The target was an acyltransferase from Clostridium.

Target sequence: MSVTSVLIKCIKWSLSFVRLLRIKLVYGRKVELHLFHGKPVYIGKNCSFKVIGEGKIIIHGAVYFDDYCTVLADNGRIVIENSTYFNTFSRLISKGEINIAQGCMFGSNVSIYDHDISLEVKEFGQKYSVKPVKIGEYVWCGINTVVTKNLKSNVLHVGNPVVYKKVSIPLMDRKHR

Starting minibinder: SDEELISFKELMDDDFEDFDEMKEAFKLMDEALQELLKESDDDDDDDDDKEVEIKLSSGKVFVLAYDPKGDVSLYKKS

The predicted pose of the binder on its target:
């Protein structure tokens, strides 16, 4: 183990700690950061954590955000349970409720949204259609997935929209792949 | 066999020595998944068992593959 490697690791964790402290100083009780068995949250470079209005972010330790991730609680509530990893450029934007259970992995450029623009004529552009998004335990959400609906536990989710891979899928899936 | 099926729960709970190994593993797993799905688009025949090997710099080796039921499974080489 080289001295240079150890120094780089210490610098990365120190920068993450500074980023977390800054977020906590700016948002106070609107951002809750908890340890899980002594393991904190890690955030990479150029991540954006923001709370607007009545929003709230709650993260239950041992959660890792790689570089360029976004977590925005825009009058919404985001809860992330322990032991979860977000690869680069992943984003969570809530106007209502996003809940992510423990042990999940989100690939690069995954987007999680609980809202859409209202199409009611009198409300067009003024309101959002908001529906909670609940992601189960031990979910692997593949690279470049857009999540707008609940995801079942213990399943690999891929594509846009999300595609479920099942053994019961007609032979067409194997022959037309 | 030298390969042992592991659950995603087992992987996430504590299969890595440190943070750098975990980061490497998850980046390679993203790439492996993309490669596995790309090949299934192109040339799937009667034998649909495709796999992608994931070698970490630590020497640990995983395999991402279609299992006999057609789902994606993760294996650890011993």
């Amino acid at each position: 183990m080289s001295v240079t490697s150890v120094l780089i690791k210490c610098i990365k964790w120190s920068l993450s700690f500074v980023r977390l402290l800054r977020i906590k100083l700016v948002y106070g009780r609107k951002v809750e950061l908890h340890l899980f068995h002594g393991k904190p949250v890690y955030i990479g470079k150029n991540c954006s954590f923001k709370v607007i209005g009545e929003g709230k972010i709650i993260i239950h330790g041992a959660v890792y955000f790689d570089d360029y991730c976004t977590v925005l609680a825009d009058n919404g509530r985001i809860v992330i349970e322990n032991s979860t990893y977000f690869n680069t450029f992943s984003r969570l934007i809530s106007k209502g409720e996003i809940n992510i259970a423990q042990g999940c992995m989100f690939g690069s450029n995954v987007s999680i949204y609980d809202h859409d623009i209202s199409l009611e004529v009198k409300e067009f552009g003024q309101k959002y259609s908001v529906k909670p998004v609940k992601i189960g335990e031990y979910v692997w959400c593949g690279i470049n997935t857009v999540v707008t609906k609940n995801l079942k536990s213990n399943v690999l989710h891929v594509g846009n929209p999300v595609v479920y891979k099942k053994v019961s899928i007609p032979l067409m899936d194997r022959k037309h792949r | 066999s030298d390969e042992e099926l592991i659950s995603f729960k087992e992987l996430m709970d504590d299969d890595f020595e440190d943070f750098d190994e975990m980061k490497e593993a998850f980046k390679l797993m993203d790439e492996a998944l993309q490669e596995l799905l790309k090949e299934s688009d192109d040339d799937d025949d009667d034998d649909d068992d495709k796999e992608v090997e994931i070698k970490l710099s630590s020497g640990k080796v995983f395999v991402l593959a279609y299992d006999p039921k057609g789902d994606v499974s993760l294996y650890k080489k011993s």

All structures and binding outcomes described here were predicted by computer rather than measured.

The first design put Met22Trp and Asp30Gln into the binder's second helix, and it underperformed the starting sequence in silico. Met22 had rested against target Tyr64, while Asp30 had hydrogen-bonded to target Asn87 and the backbone of Ser108. The larger replacements may have fitted poorly, but no reliable binding arrangement emerged to show how. The start remained the incumbent.

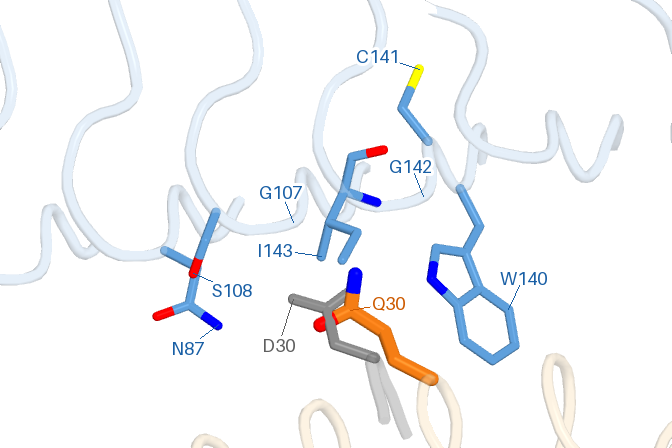
Asp30Gln, with the old side chain in gray, the new one in orange, and target residues including Asn87 and Ser108 in blue. Dashes in these pictures mark polar contacts in a single prediction; some don't hold up in repeat predictions, and the text doesn't count them.

With Lys9Tyr in the binder's first helix and Asp18Tyr in the following loop, predicted affinity decreased sharply. Binder Lys9 had leaned on target Tyr138, and Asp18 had formed a salt bridge with the target's own Lys9. A neutral tyrosine cannot preserve that charge pairing, though the new complex was too uncertain to confirm a cause.

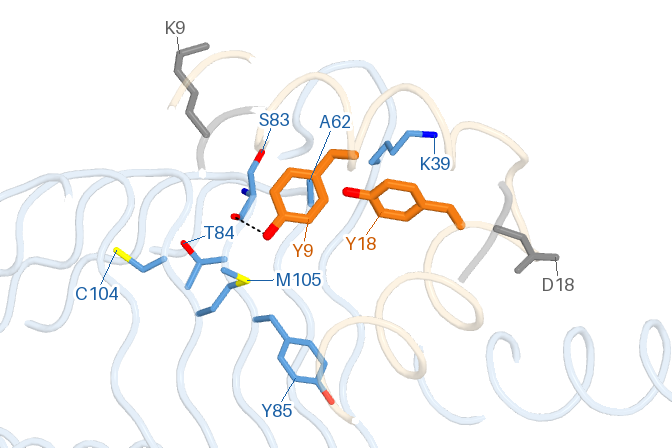
Asp18Tyr and Lys9Tyr, shown with target Lys39, Tyr85 and Met105.

Lys9Val, the loop mutation Asp41Tyr and the third-strand mutation Tyr66Trp together came out behind in the prediction. Binder Asp41 had lacked a steady partner, and Tyr66 had only grazed target Lys165. Valine may have been too short to reach target Tyr138 as lysine had, but the binder could not be placed reliably.

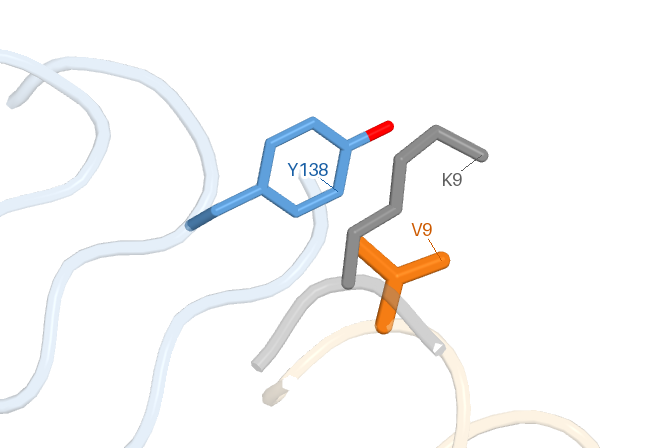
Lys9Val beside target Tyr138.

Combining Phe8Arg, Asp18Leu and Asp20Tyr was predicted to be very harmful. From the first helix, Phe8 had nestled against target Met105, Tyr138 and Trp140, while both aspartates, near the start of the second helix, had paired with target Lys9. Putting a charge on a greasy patch while removing salt bridges plausibly explained why no convincing complex formed.

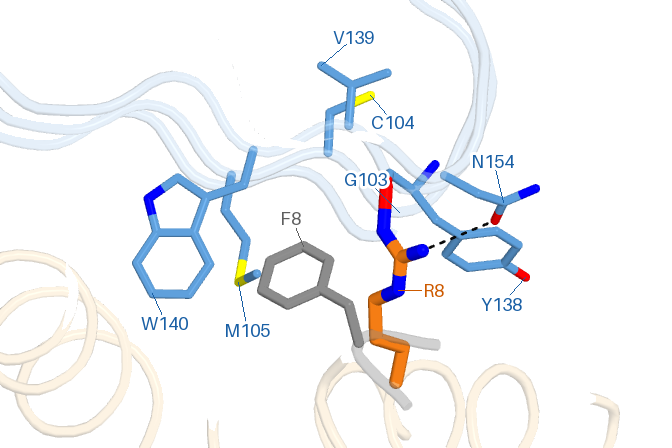
Phe8Arg among target Met105, Tyr138 and Trp140.

The modelled interface deteriorated with Gln34Glu and Leu37Tyr in the second helix plus Asp48Glu in a loop. Gln34 had touched target Ile143 and Leu37 target Val158, whereas Asp48 had no lasting contact. Those aliphatic partners may have been a poor match for added charge or bulk, although the new geometry was unresolved.

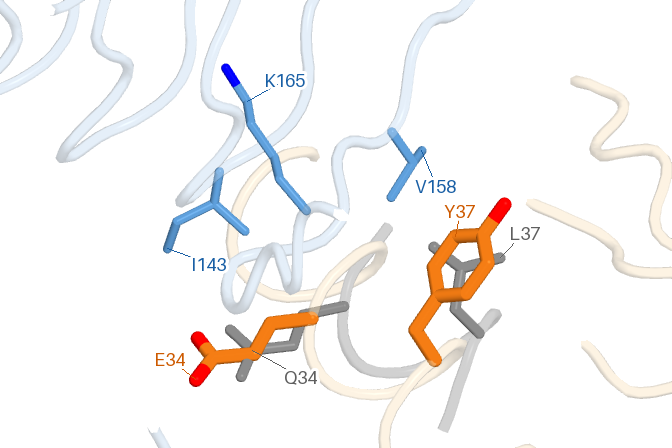
Leu37Tyr and Gln34Glu with target Ile143, Val158 and Lys165.

Phe26Asn and Lys27Leu, midway along the second helix, were predicted to be harmless but brought no gain, so the incumbent stayed. The binder shifted, and Asn26 kept phenylalanine's target partners, Tyr85 and Met105, while adding Asn87. Leu27 gave up lysine's salt bridge to target Asp66 and hydrogen bond to Asn87, suggesting that these were dispensable in this arrangement.

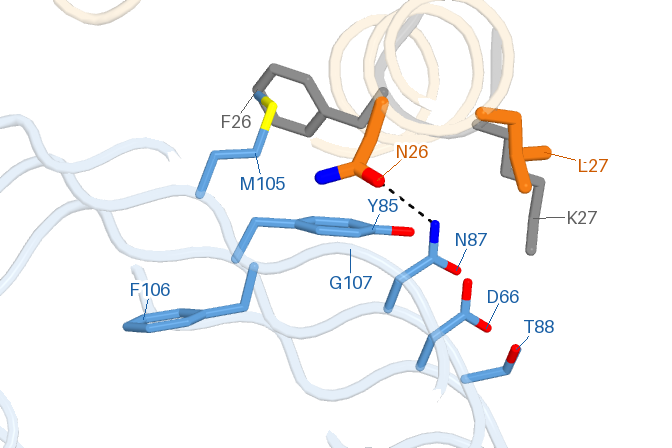
Phe26Asn and Lys27Leu with target Asp66, Tyr85, Asn87 and Met105.

A design carrying Phe8Leu and Asp30Thr underperformed in silico. Its placement was uncertain, leaving only the old contacts as a guide. Leucine offered no aromatic ring to target Tyr138 and Trp140, and threonine lacked the carboxylate that had suited target Asn87 and the Ser108 backbone. Either loss could have mattered.

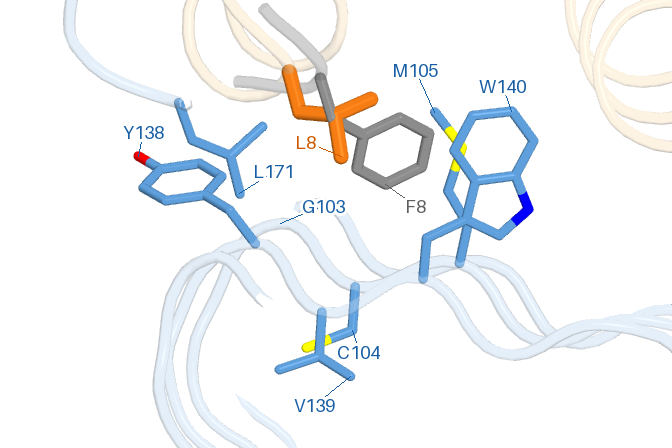
Phe8Leu near target Met105, Tyr138 and Trp140.

Predicted affinity also decreased with Phe8Met and Lys9Met. Both original binder residues had lain against target Tyr138, and their replacements yielded no trustworthy complex. Methionine is hydrophobic but flexible, so position 8 may have needed a flat ring, although it was never mutated alone.

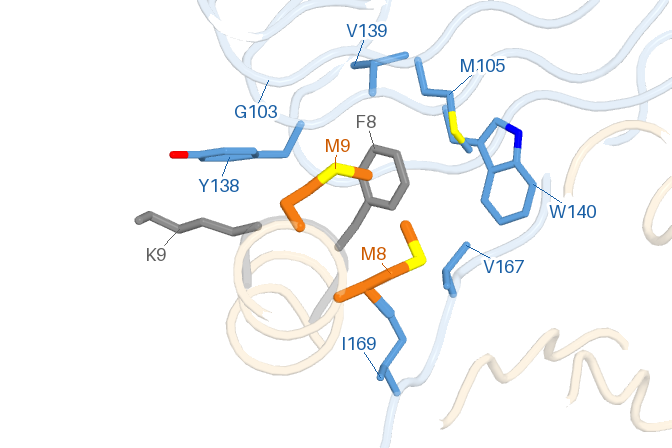
Phe8Met and Lys9Met with target Met105, Tyr138 and Trp140.

The loop mutations Phe16Trp and Asp48Glu came out ahead in the prediction, and this design became the incumbent. Neither position held a steady target contact before or after, so local contacts did not explain the gain. Elsewhere, binder Tyr75 now met target Arg177, perhaps reflecting an indirect adjustment.

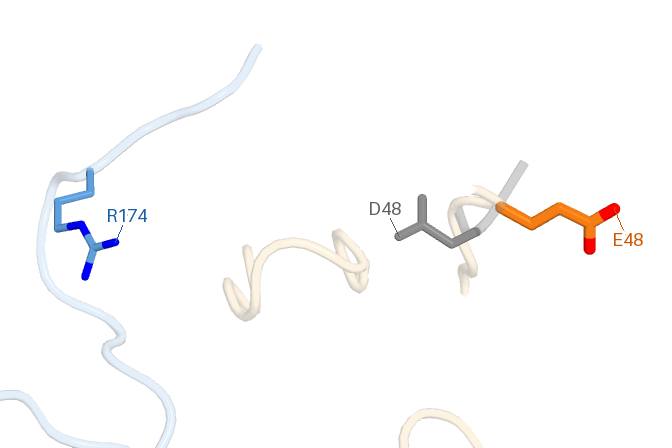
Asp48Glu, shown with target Arg174.

On that new background, Met22Phe and the fourth-strand mutation Gly70Tyr made the modelled interface deteriorate badly. Met22 had touched target Tyr64 and Tyr85, but Phe22 retained only Tyr85. Where Gly70 had brushed target Ile169, Tyr70 reached Met172 and Arg174 and made a backbone hydrogen bond to Ser168. These additions may have been outweighed by the lost packing, or by strain from replacing glycine.

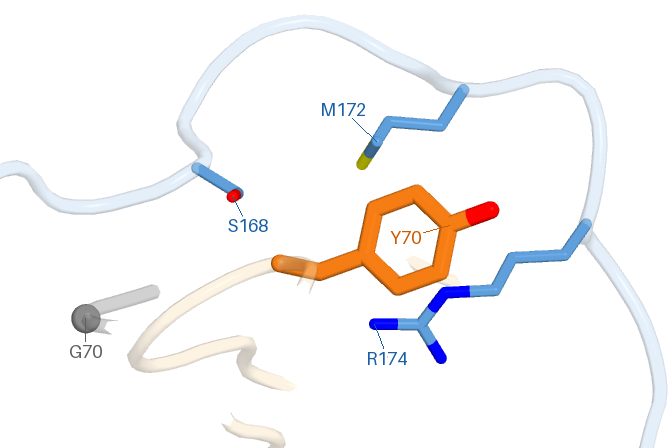
Gly70Tyr with target Ser168, Met172 and Arg174, the old binder overlaid on the new pose.

Predicted affinity increased greatly with Phe19Met, Lys23His and Met29Leu, all in the second helix, and all were carried forward. Phe19 had contacted target Tyr42 and Tyr64, whereas the more pliable Met19 settled among Trp13, Lys39, Ala62, Val63 and Tyr64. His23 traded lysine's salt bridge with target Asp66 for hydrogen bonds to Tyr64 and Asp66, and also lay against Tyr85. Leu29 kept the contact with target Trp140, and binder Asp20 gained a hydrogen bond to target Trp13. A closer fit at positions 19 and 23 seemed the likeliest reason, though no mutation was isolated.

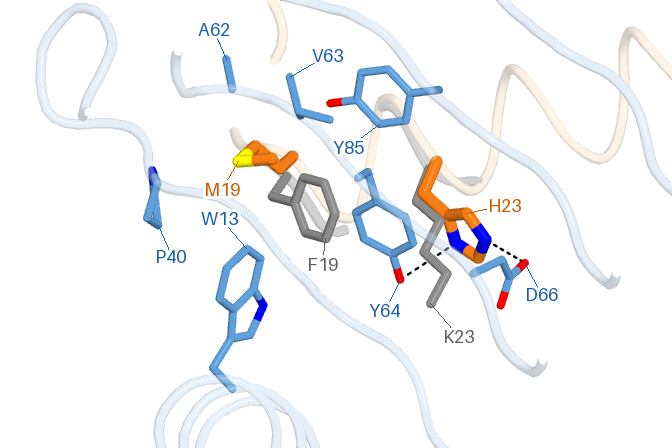
Phe19Met and Lys23His with target Trp13, Tyr64, Asp66 and Tyr85, the old binder overlaid on the new pose.

Glu3Gln in the first strand, paired with Lys9Tyr, came out behind the new incumbent in the prediction. Gln3 lost glutamate's salt bridge to target Arg177, while Tyr9 stayed against target Tyr138 and binder Met12 picked up target Ser83. The cost could not be assigned to either mutation.

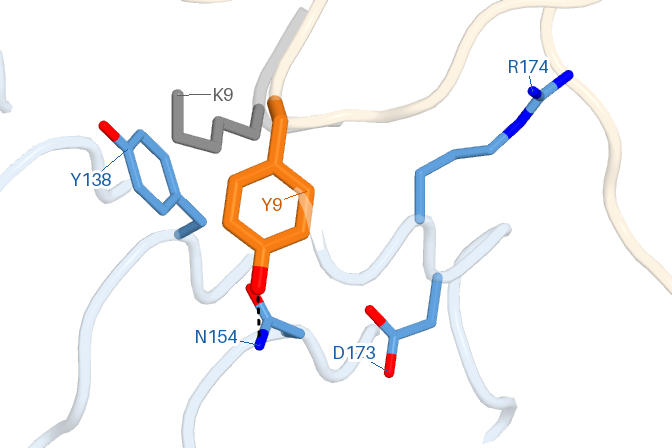
Lys9Tyr with target Tyr138, Asn154, Asp173 and Arg174.

Glu3Leu and Leu5Glu, both in the first strand, left predicted affinity about unchanged and were not kept. The binder moved, losing both the Glu3 bridge to target Arg177 and the Leu5 contact with target Lys175. That bridge therefore looked inessential, hinting that Tyr9 had contributed to the previous setback.

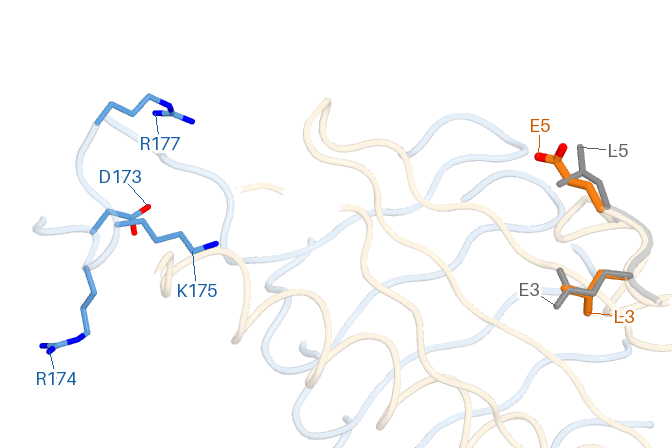
Leu5Glu and Glu3Leu with target Lys175 and Arg177.

Asp30Asn with the third-strand mutation Leu64His underperformed severely in silico. Asp30 had sat against target Met105 and Gly107 and hydrogen-bonded to the Ser108 backbone, but in the repositioned binder Asn30 bonded to target Trp140 instead. His64 lost leucine's hold on that same tryptophan. A new hydrogen bond from binder Asp13 to target Tyr138 apparently did not compensate.

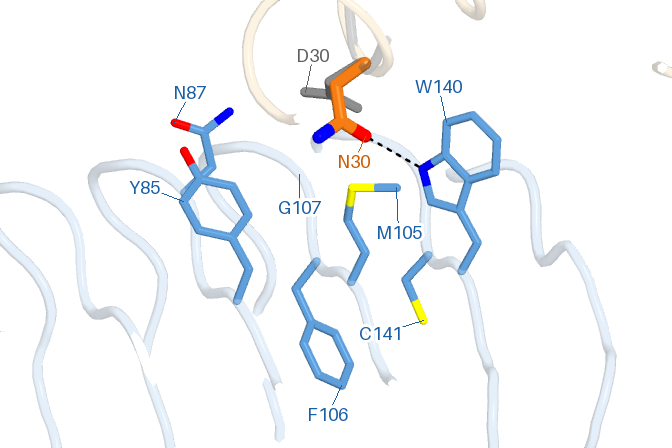
Asp30Asn among target Asn87, Met105, Gly107 and Trp140.

The modelled interface deteriorated markedly with Met19Val and His23Phe. The shorter Val19 touched target Trp13 and Tyr42 but no longer reached the stretch from Ala62 to Tyr64. Phe23 lay broadly across target aromatics, yet could not make histidine's hydrogen bonds. The binder shifted, and its Asp20 let go of target Lys9 and Trp13. Extra packing seemed a poor substitute for the earlier polar fit.

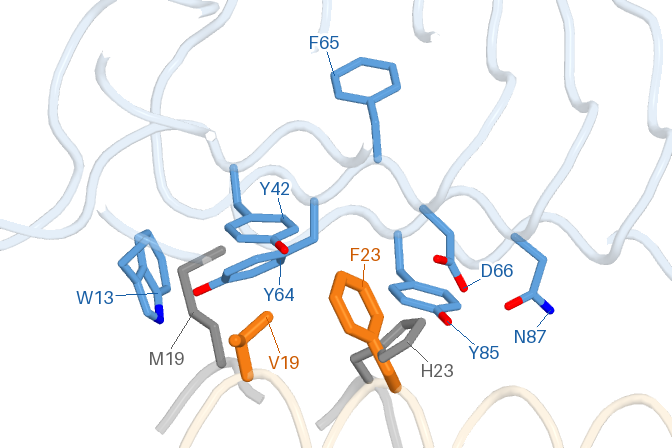
His23Phe and Met19Val with target Trp13, Tyr42, Tyr64 and Asp66.

Together, Glu10Asp, Met19Trp and Gln34Glu were predicted to be harmful. Position 10, in the first helix, had no steady partner either way, and Glu34 still touched target Ile143. Trp19 kept most of methionine's partners, but binder Asp20 lost target Trp13 and binder Met22 lost target Tyr85. The bulky indole may have displaced its neighbours.

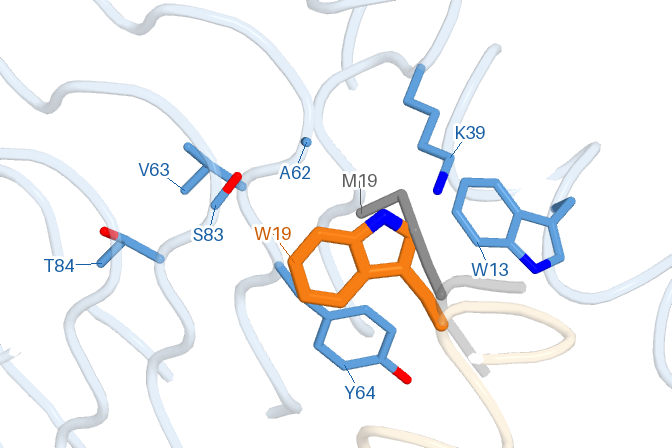
Met19Trp with target Trp13, Ala62, Val63 and Tyr64.

Met12Ile and Asp15Leu, in the first helix, outperformed the incumbent in silico and were kept. Ile12 preserved the contacts with target Gly103 and Tyr138, and Leu15, like the aspartate, had no steady partner. Next door, however, binder Trp16 now lay against target Phe36, His37 and Lys39. The loop may have resettled favorably, even though binder Asp18 lost its salt bridge and Met19 and Met22 each shed some packing.

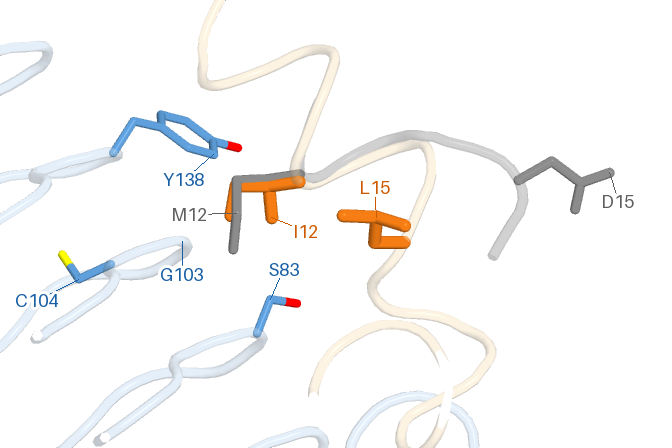
Met12Ile and Asp15Leu with target Ser83, Gly103 and Tyr138.

That design was the best overall, with a confidently modelled interface, and it came out far ahead of the start in the prediction. It carried Met12Ile, Asp15Leu, Phe16Trp, Phe19Met, Lys23His, Met29Leu and Asp48Glu.

Final sequence: SDEELISFKELIDDLWEDMDEMHEAFKLLDEALQELLKESDDDDDDDEDKEVEIKLSSGKVFVLAYDPKGDVSLYKKS

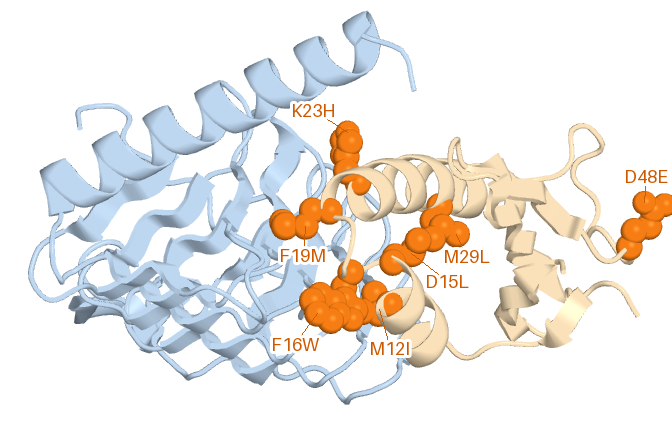
The final complex, with the target in pale blue, the binder in pale orange and side chains that differ from the start as orange spheres.

The predictions favored a binder that covered the target's hydrophobic surface around Tyr138, Trp140, Leu156 and Val158, using an aromatic Phe8 and aliphatic side chains at binder positions 12, 29, 33, 37, 64 and 72. Around target Trp13, Tyr64 and Tyr85, they favored a flexible Met19 with hydrogen-bonding Asp20 and His23, while binder Trp16 covered the target loop containing Phe36. Between these regions, binder Asp30 engaged target Asn87 and the Ser108 backbone.

Because mutations always came in groups, the warnings remained tentative. Every design that replaced binder Phe8, Lys9 or Asp30 fell behind in the prediction, as did those with an aromatic at position 22, glutamate at 34, or valine or tryptophan in place of Met19. Added bulk was no dependable route to higher predicted affinity, particularly when it cost existing packing or hydrogen bonds.